# A minibinder against a blue (type 1) copper domain-containing protein

The target is a blue (type 1) copper domain-containing protein from the Bacteroidota/Chlorobiota group.

Target sequence: MNKKNRISIVLLMGCLAITSCGKKDAATTEEPTEINETTSDEGHPAAASNVLVITGDDQMQFNTKELRAEAGKPITLTLKHIGKIPKQAMGHNIVILQEGTNEADFAVKAAAAQETDYIPASEKSSIIAHTKLLGGGEQDTIEFTIDKKGTYNFLCSFPGHFAMMKGVLIVE

Starting binder: DDDEDEARLIRAEIKQMIRILRKFIRYYKRKLDSDGGDGEFTDDEKKIYKELRRLYYKYKKYLESN

Backbone model:
Amino acid sequence: MNKKNRISIVLLMGCLAITSCGKKDAATTEEPTEINETTSDEGHPAAASNVLVITGDDQMQFNTKELRAEAGKPITLTLKHIGKIPKQAMGHNIVILQEGTNEADFAVKAAAAQETDYIPASEKSSIIAHTKLLGGGEQDTIEFTIDKKGTYNFLCSFPGHFAMMKGVLIVE
Amino acid sequence: DDDEDEARLIRAEIKQMIRILRKFIRYYKRKLDSDGGDGEFTDDEKKIYKELRRLYYKYKKYLESN
């Protein structure tokens, strides 16, 4: 008796219940990722902003080769993989390097570090910060601070990407 | 010379990238062949397969020219 009634309800509950779980609330993720201010141009570079967004795509490109931030304040950097190709074939991260790091030597060691998603353990002292390795549709946000003004190289450490996916973080 | 060494390292990395691209091109081709042609390719998978091939041939041609 109970089982019979419960089976109907359990079918709903097995999908749980009640509604269950299912609330499709994913809609709350529609953050306008936005583009905030887009003005400020009179032959001057854009003002530094410590909330930074950069994208990587299926053509092995970052959308910019230059980021700017203010020294001594926390930097929030978000990488978005705007492609569709999976991480194992078109993975992207962004790695912020200490000043003076030889990029080519770093990239060679990174390419051998598949087991750590191409973050070479031997080079940890050369890394200021890095995101996770992302596949298409994913994103990651890191927070870090750089106190010394200067120019810091960044790159994607996935094998073969650094020559096309690199740039500078100008800390001023 | 340092420029020559860097160029050699970059070419080696591009070759590794090309091997990765070829591995996934072969994966999608086998999936296509085993499903009787185009049976179960989603629109996204078709775009992925096409883009993998485009990148593969682009950078194979780059290596042959440089």
């Amino acid at each position: 008796m109970n089982k019979k009634n419960r089976i109907s309800i359990v079918l709903l509950m097995g999908c749980l219940a009640i509604t269950s779980c299912g609330k499709k609330d994913a809609a709350t993720t529609e953050e306008p990722t936005e583009i905030n201010e887009t003005t400020s141009d009179e032959g001057h570079p854009a003002a530094a902003s410590n909330v930074l967004v950069i994208t990587g795509d299926d053509q092995m490109q970052f959308n910019t080769k230059e980021l700017r931030a203010e020294a001594g304040k926390p930097i929030t950097l978000t990488l978005k993989h705007i492609g569709k190709i999976p991480k194992q074939a078109m993975g992207h991260n962004i790695v912020i390097l200490q000043e003076g790091t030889n990029e080519a030597d770093f990239a060679v060691k990174a390419a051998a570090a598949q087991e750590t998603d191409y973050i070479p353990a031997s080079e940890k002292s050369s890394i200021i910060a890095h995101t996770k390795l992302l596949g298409g549709g994913e994103q990651d946000t890191i927070e870090f601070t750089i106190d010394k003004k200067g120019t810091y190289n960044f790159l994607c450490s996935f094998p073969g990407h650094f020559a096309m996916m690199k740039g500078v973080l100008i800390v001023e | 010379d340092d420029d020559e060494d860097e160029a050699r390292l970059i070419r080696a990395e591009i070759k590794q990238m090309i091997r990765i691209l070829r591995k996934f091109i072969r994966y999608y081709k086998r999936k296509l062949d085993s499903d009787g042609g185009d049976g179960e390719f989603t629109d996204d998978e078709k775009k992925i397969y096409k883009e993998l091939r485009r990148l593969y041939y682009k950078y194979k041609k780059y290596l042959e020219s440089n």

All structures and binding outcomes here are computed predictions, and none has been measured experimentally.

## The Gly160 loop and the edges of the interface

The first variant changes binder Glu13 to Trp. This glutamate, in the first helix, lies against target Ala107 and Gly160 and hydrogen-bonds to the Gly160 backbone. Predicted affinity falls, and the starting design remains the running best. The model cannot place the variant reliably, perhaps because the indole is too bulky here.

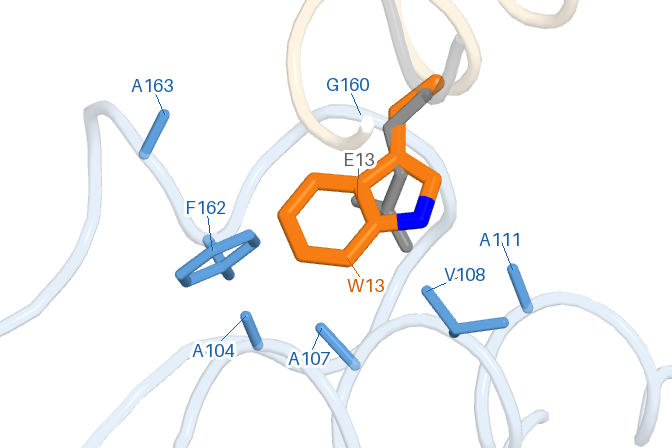
Glu13 to Trp near target Ala107 and Gly160, with the old side chain gray, the new one orange and target residues blue. In every panel, a dashed line is a polar contact in that particular model; the discussion ignores those that don't recur across predictions.

Next comes Gln16 to Leu, about a turn along, where the glutamine rests on target Pro159. The binder is far more likely to bind, by the model, and this becomes the running best. Leu16 sits against target Gly160, binder Leu9 reaches target Phe162, and binder Glu13 trades its Gly160 hydrogen bond for backbone bonds farther along that stretch. A nonpolar side chain probably suits this proline and glycine surface and helps the helix settle.

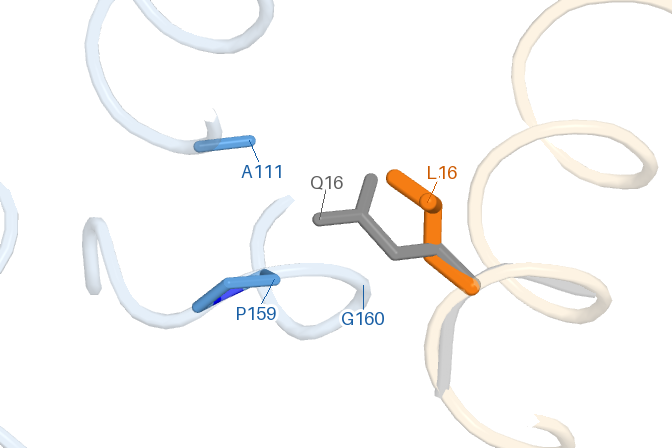
Gln16 to Leu beside target Pro159 and Gly160.

In the binder's second helix, Asp44 forms a salt bridge with target Lys84. Asp44 to Glu is predicted to be neutral and is not kept. The bridge survives, presumably because the flexible lysine accommodates either length of acid.

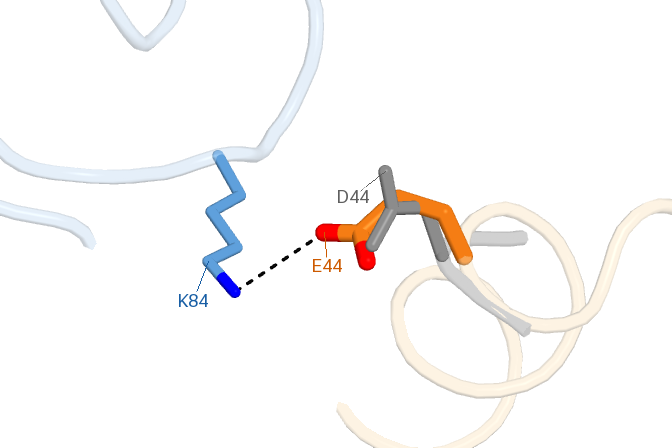
Asp44 to Glu with target Lys84.

Glu4 to Tyr and Phe24 to Lys arrive together. Glu4 has no lasting contact, while Phe24 covers target Gln88 and Ala89. Predicted affinity drops sharply, and the pair is discarded. The binder docks differently, with Lys24 touching only Gln88 and Tyr4 still free. Losing the ring is the likelier cause, although neither mutation is tested alone.

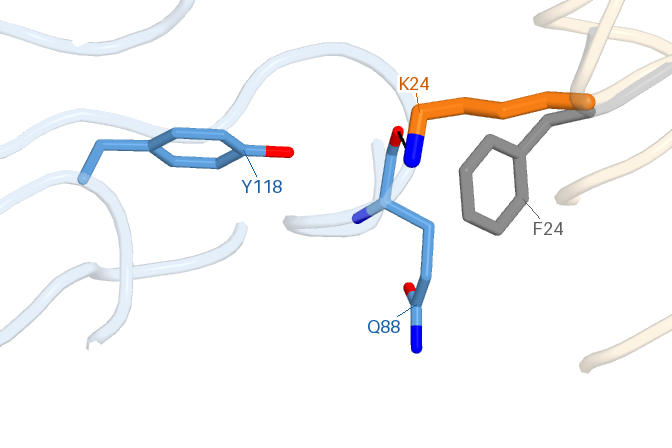
Phe24 to Lys with target Gln88 and Tyr118.

Asp3 to Asn alters a residue near the binder's N terminus that only grazes target Arg6. The prediction is essentially unchanged, so Asp3 stays. The asparagine finds no steady partner, and the original contact probably contributes little.

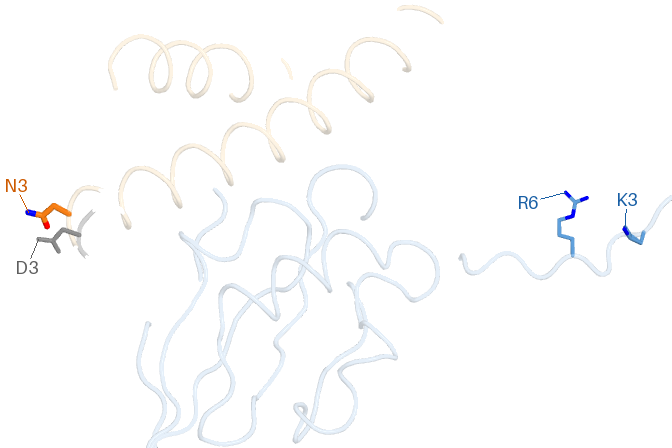
Asp3 to Asn near target Lys3 and Arg6.

## Position 13 and the contact at Gln59

In the running best, binder Glu13 lies along target Gly160, Phe162 and Ala163 and hydrogen-bonds to the backbone of the last two. Glu13 to Met is predicted to be strongly deleterious and is dropped. The binder shifts, Met13 meets target Ala107, Val108, Ala111 and Gly160, and binder Leu9 leaves Phe162. This new packing apparently fails to repay the lost hydrogen bonds.

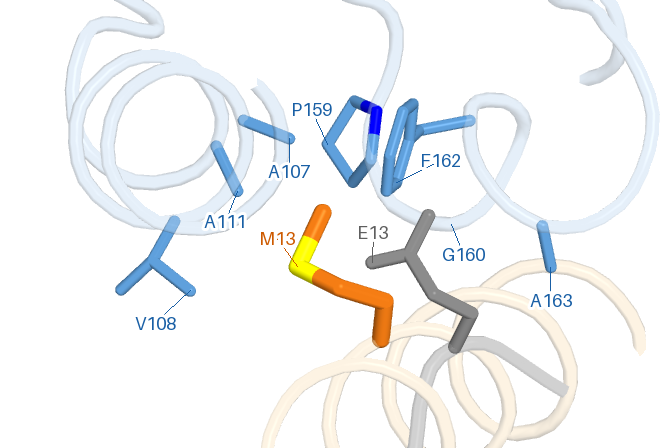
Glu13 to Met among target Ala107, Val108, Ala111, Gly160 and Phe162.

Glu13 to His replaces the same backbone-bonding glutamate with a ring. This variant is much less likely to bind, by the model, and is set aside. No trustworthy pose emerges. As with tryptophan, a rigid ring may fit this space poorly.

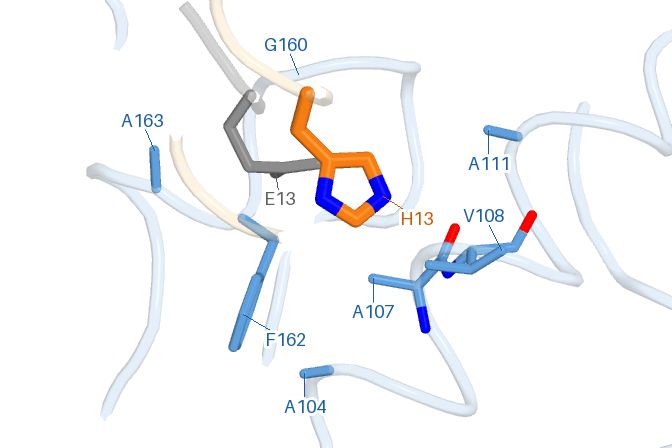
Glu13 to His near target Gly160, Phe162 and Ala163.

The next variant combines Glu13 to Tyr with Leu16 to Pro, changing both binder residues that lie against target Gly160. Predicted affinity falls steeply, leaving the running best as it is. The docking is again uncertain. Tyrosine brings another ring to position 13 and proline tends to break a helix, so either could be responsible.

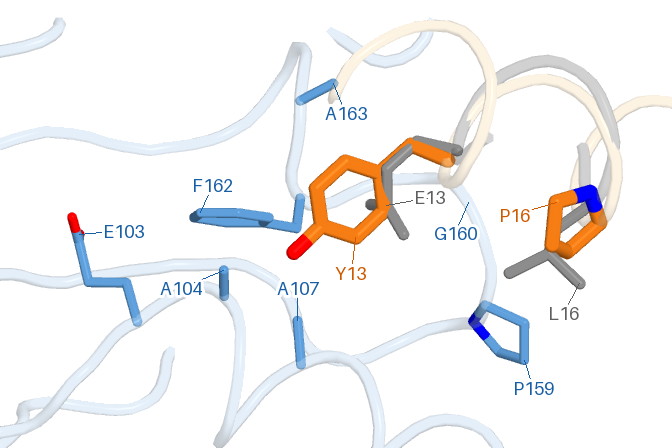
Glu13 to Tyr and Leu16 to Pro near target Pro159, Gly160 and Phe162.

On the second helix, binder Arg54 hydrogen-bonds to target Gln59. Arg54 to Lys makes no appreciable difference to the prediction and is not carried forward. The lysine holds no steady contact, which suggests that the bond is dispensable.

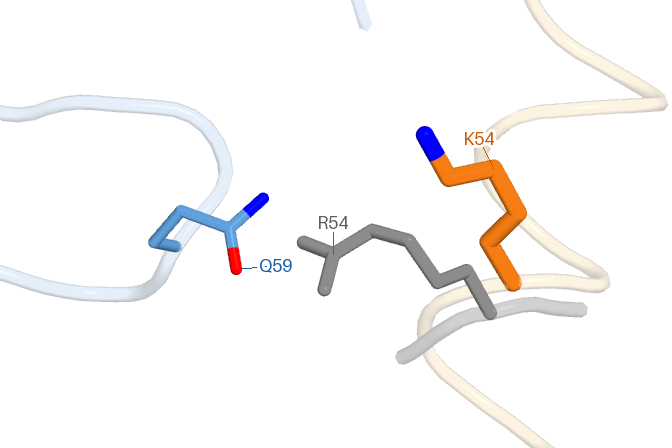
Arg54 to Lys beside target Gln59.

Glu13 to Leu again removes the carboxylate that holds the backbone of target Phe162 and Ala163. Predicted affinity rises, and Leu13 joins Leu16 in the running best. The binder shifts so that Leu13 meets target Ala107 and Val108. Binder Leu9 moves from Phe162 to Val108, and binder Ile20 leaves target Ala89. Methionine reaches the same patch with the opposite outcome, so hydrophobicity alone is not the explanation. Leucine's shorter, branched shape may simply fit better.

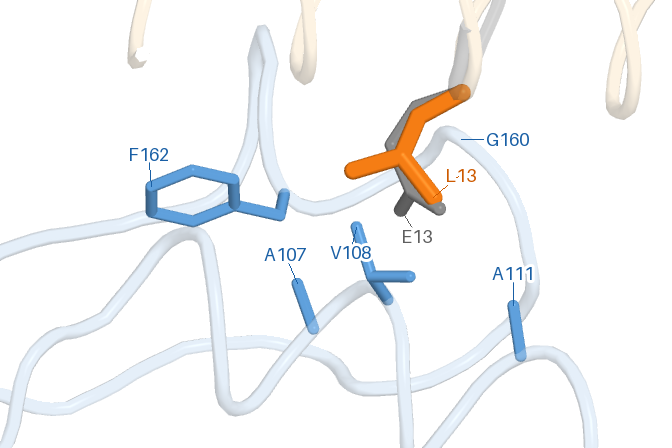
Glu13 to Leu with target Ala107, Val108 and Phe162.

## The Met60 loop and the Val108 helix

Leu55 to His changes a second-helix residue that lightly brushes target Asp58, Gln59, Met60 and Met90. The mutation is predicted to be deleterious, so Leu55 stays. His55 hydrogen-bonds to the Asp58 backbone and lies against Gln59 and Met60, but binder Glu51 loses touch with target Ile85. The new bond may not cover the cost of placing a polar ring near the methionines.

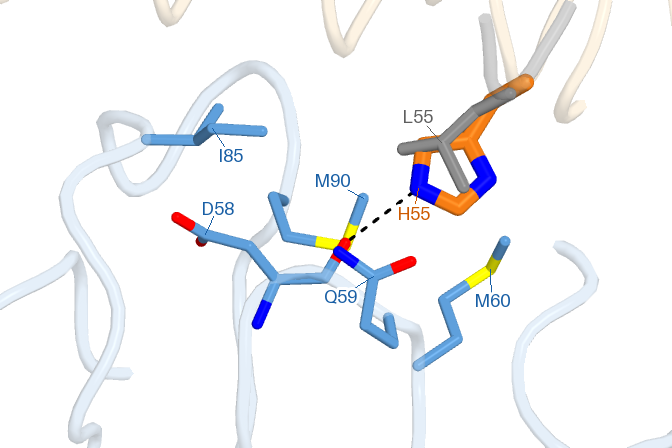
Leu55 to His among target Asp58, Gln59, Met60 and Met90.

Glu6 to Gln is paired with Leu13 to Lys. Glu6 only skims target Ala104, Phe162 and Lys166, while Leu13 rests on Ala107 and Val108. The variant is far less likely to bind, by the model, and is rejected. It has no dependable pose. A charge against that nonpolar patch is the natural suspect, though Gln6 cannot be excluded.

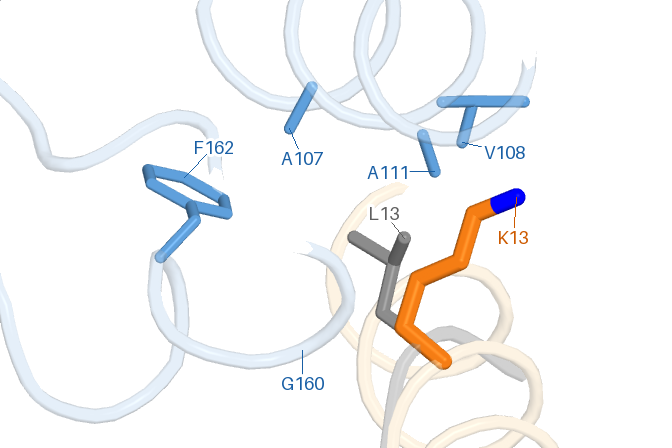
Leu13 to Lys near target Ala107 and Val108.

Another pair follows, Leu9 to Lys and Phe41 to Glu. Leu9 touches target Ala104 and Val108, and Phe41 has no regular partner on the target. Together they are predicted to be beneficial, and both enter the running best. Lys9 keeps the leucine's contacts and adds a salt bridge to target Asp105, while Glu41 stays clear of the target. Binder Tyr28 gains target Pro86 as binder Ile48 loses it, and binder Leu55 settles onto target Met60. The salt bridge is a plausible reason, but replacing a possibly exposed phenylalanine could also help, and the two effects are not separated.

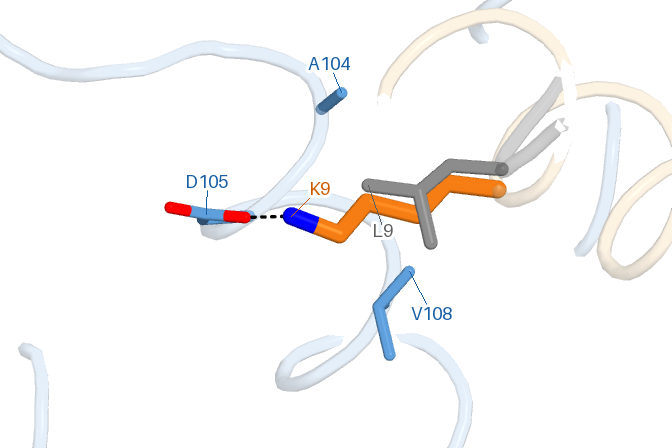
Leu9 to Lys with target Ala104, Asp105 and Val108.

## The surface from Lys84 to Ala89

Phe24 to Tyr adds a hydroxyl to the binder ring covering target Gln88 and Ala89. Predicted affinity holds about level, and Phe24 is retained. Tyrosine makes the same contacts, so the ring seems to be what counts.

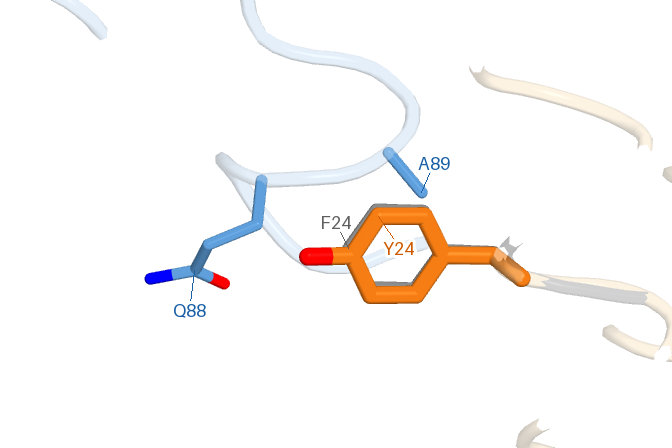
Phe24 to Tyr against target Gln88 and Ala89.

Lys47 to Glu reverses the charge of a binder residue with no steady target contact. The change is predicted to be neutral and is not adopted. Glu47 does form a salt bridge with target Lys84, and binder Leu16 picks up target Pro159. With binder Asp44 already serving that lysine, another acid may have little to add.

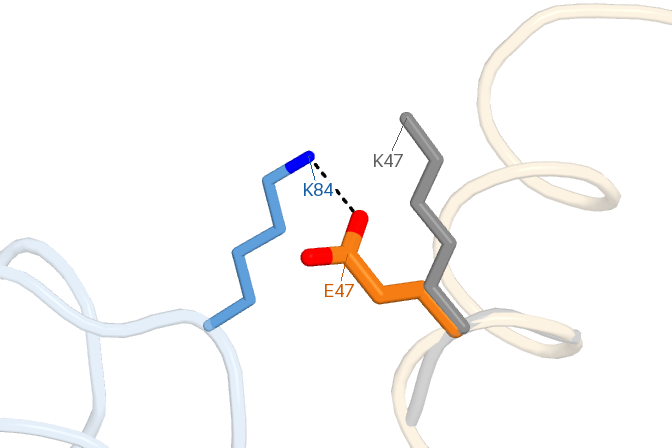
Lys47 to Glu near target Lys84.

Ile48 to Leu swaps isomers where the binder's second helix meets target Lys84 and Ile85. Predicted affinity falls a long way, so Ile48 stays. Leu48 touches Ile85 and Pro86 instead, and the binder loses the Asp44 bridge to Lys84, the Tyr28 contact with Pro86 and the Leu55 contact with Met60. Isoleucine's branching probably sets how the helix sits, so a small change in shape is felt far away.

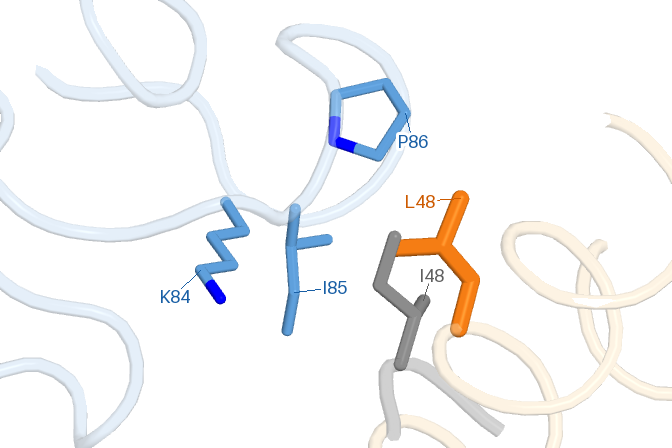
Ile48 to Leu with target Lys84, Ile85 and Pro86.

Asp44 to Arg comes with Leu55 to His, changing the binder's partners for target Lys84 and Met60, respectively. The combination is predicted to be strongly deleterious and is not kept. Arg44 finds no partner, while His55 again bonds to the target Asp58 backbone. Binder Met17 loses target His161, and binder Tyr28 loses target Pro86. His55 is unfavorable alone on an earlier design, and a positive charge near Lys84 probably adds to the damage, though Arg44 is never isolated.

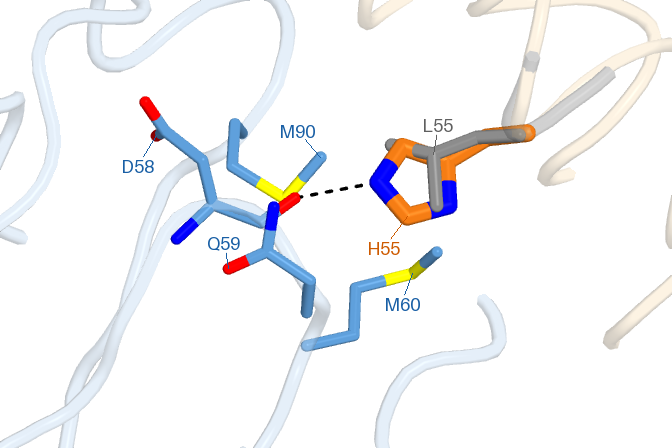
Leu55 to His beside target Asp58, Gln59 and Met60.

## What the target asks of a binder

The best design overall carries Leu9 to Lys, Glu13 to Leu, Gln16 to Leu and Phe41 to Glu. By the model, it is far more likely to bind than the starting design, and its interface is confidently placed.

Final binder: DDDEDEARKIRALIKLMIRILRKFIRYYKRKLDSDGGDGEETDDEKKIYKELRRLYYKYKKYLESN

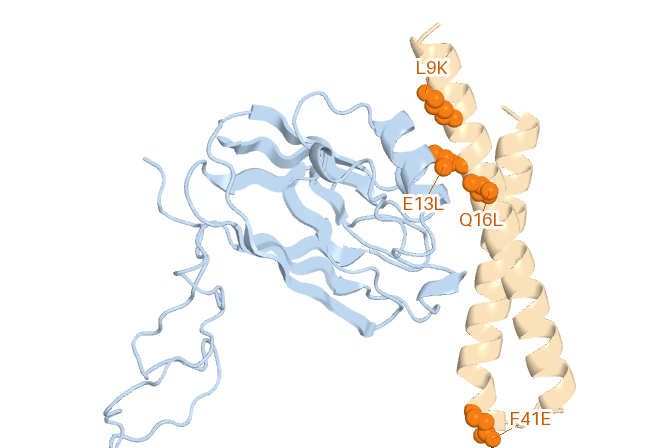
The final complex, with the target pale blue, the binder pale orange and the mutated side chains as orange spheres.

The predictions favor a largely nonpolar face with complementary charges at its edges. On the binder's first helix, that means leucine at 13 against target Ala107 and Val108, with lysine at 9 plausibly helping through target Asp105. Leucine is also favored at 16, although it has no steady contact in the final pose. Binder Ile10, Ile14, Met17 and Ile20 cover the target's stretch from Phe158 to Met164 but are never varied. Either Phe or Tyr suits position 24, over target Gln88 and Ala89.

On the second helix, the predictions favor isoleucine at 48 against target Lys84 and Ile85, leucine at 55 against target Met60, and either acid at 44 for Lys84. Binder Glu51, Leu52 and Tyr59, also untested, complete this side.

The predictions disfavor rings or methionine at 13, leucine at 48 and histidine at 55. Lysine at 13 or 24, proline at 16 and arginine at 44 also look risky, though each appears only in a pair. An added polar contact, as at 47 or 55, does not by itself raise predicted affinity, and side-chain shape often seems to matter more.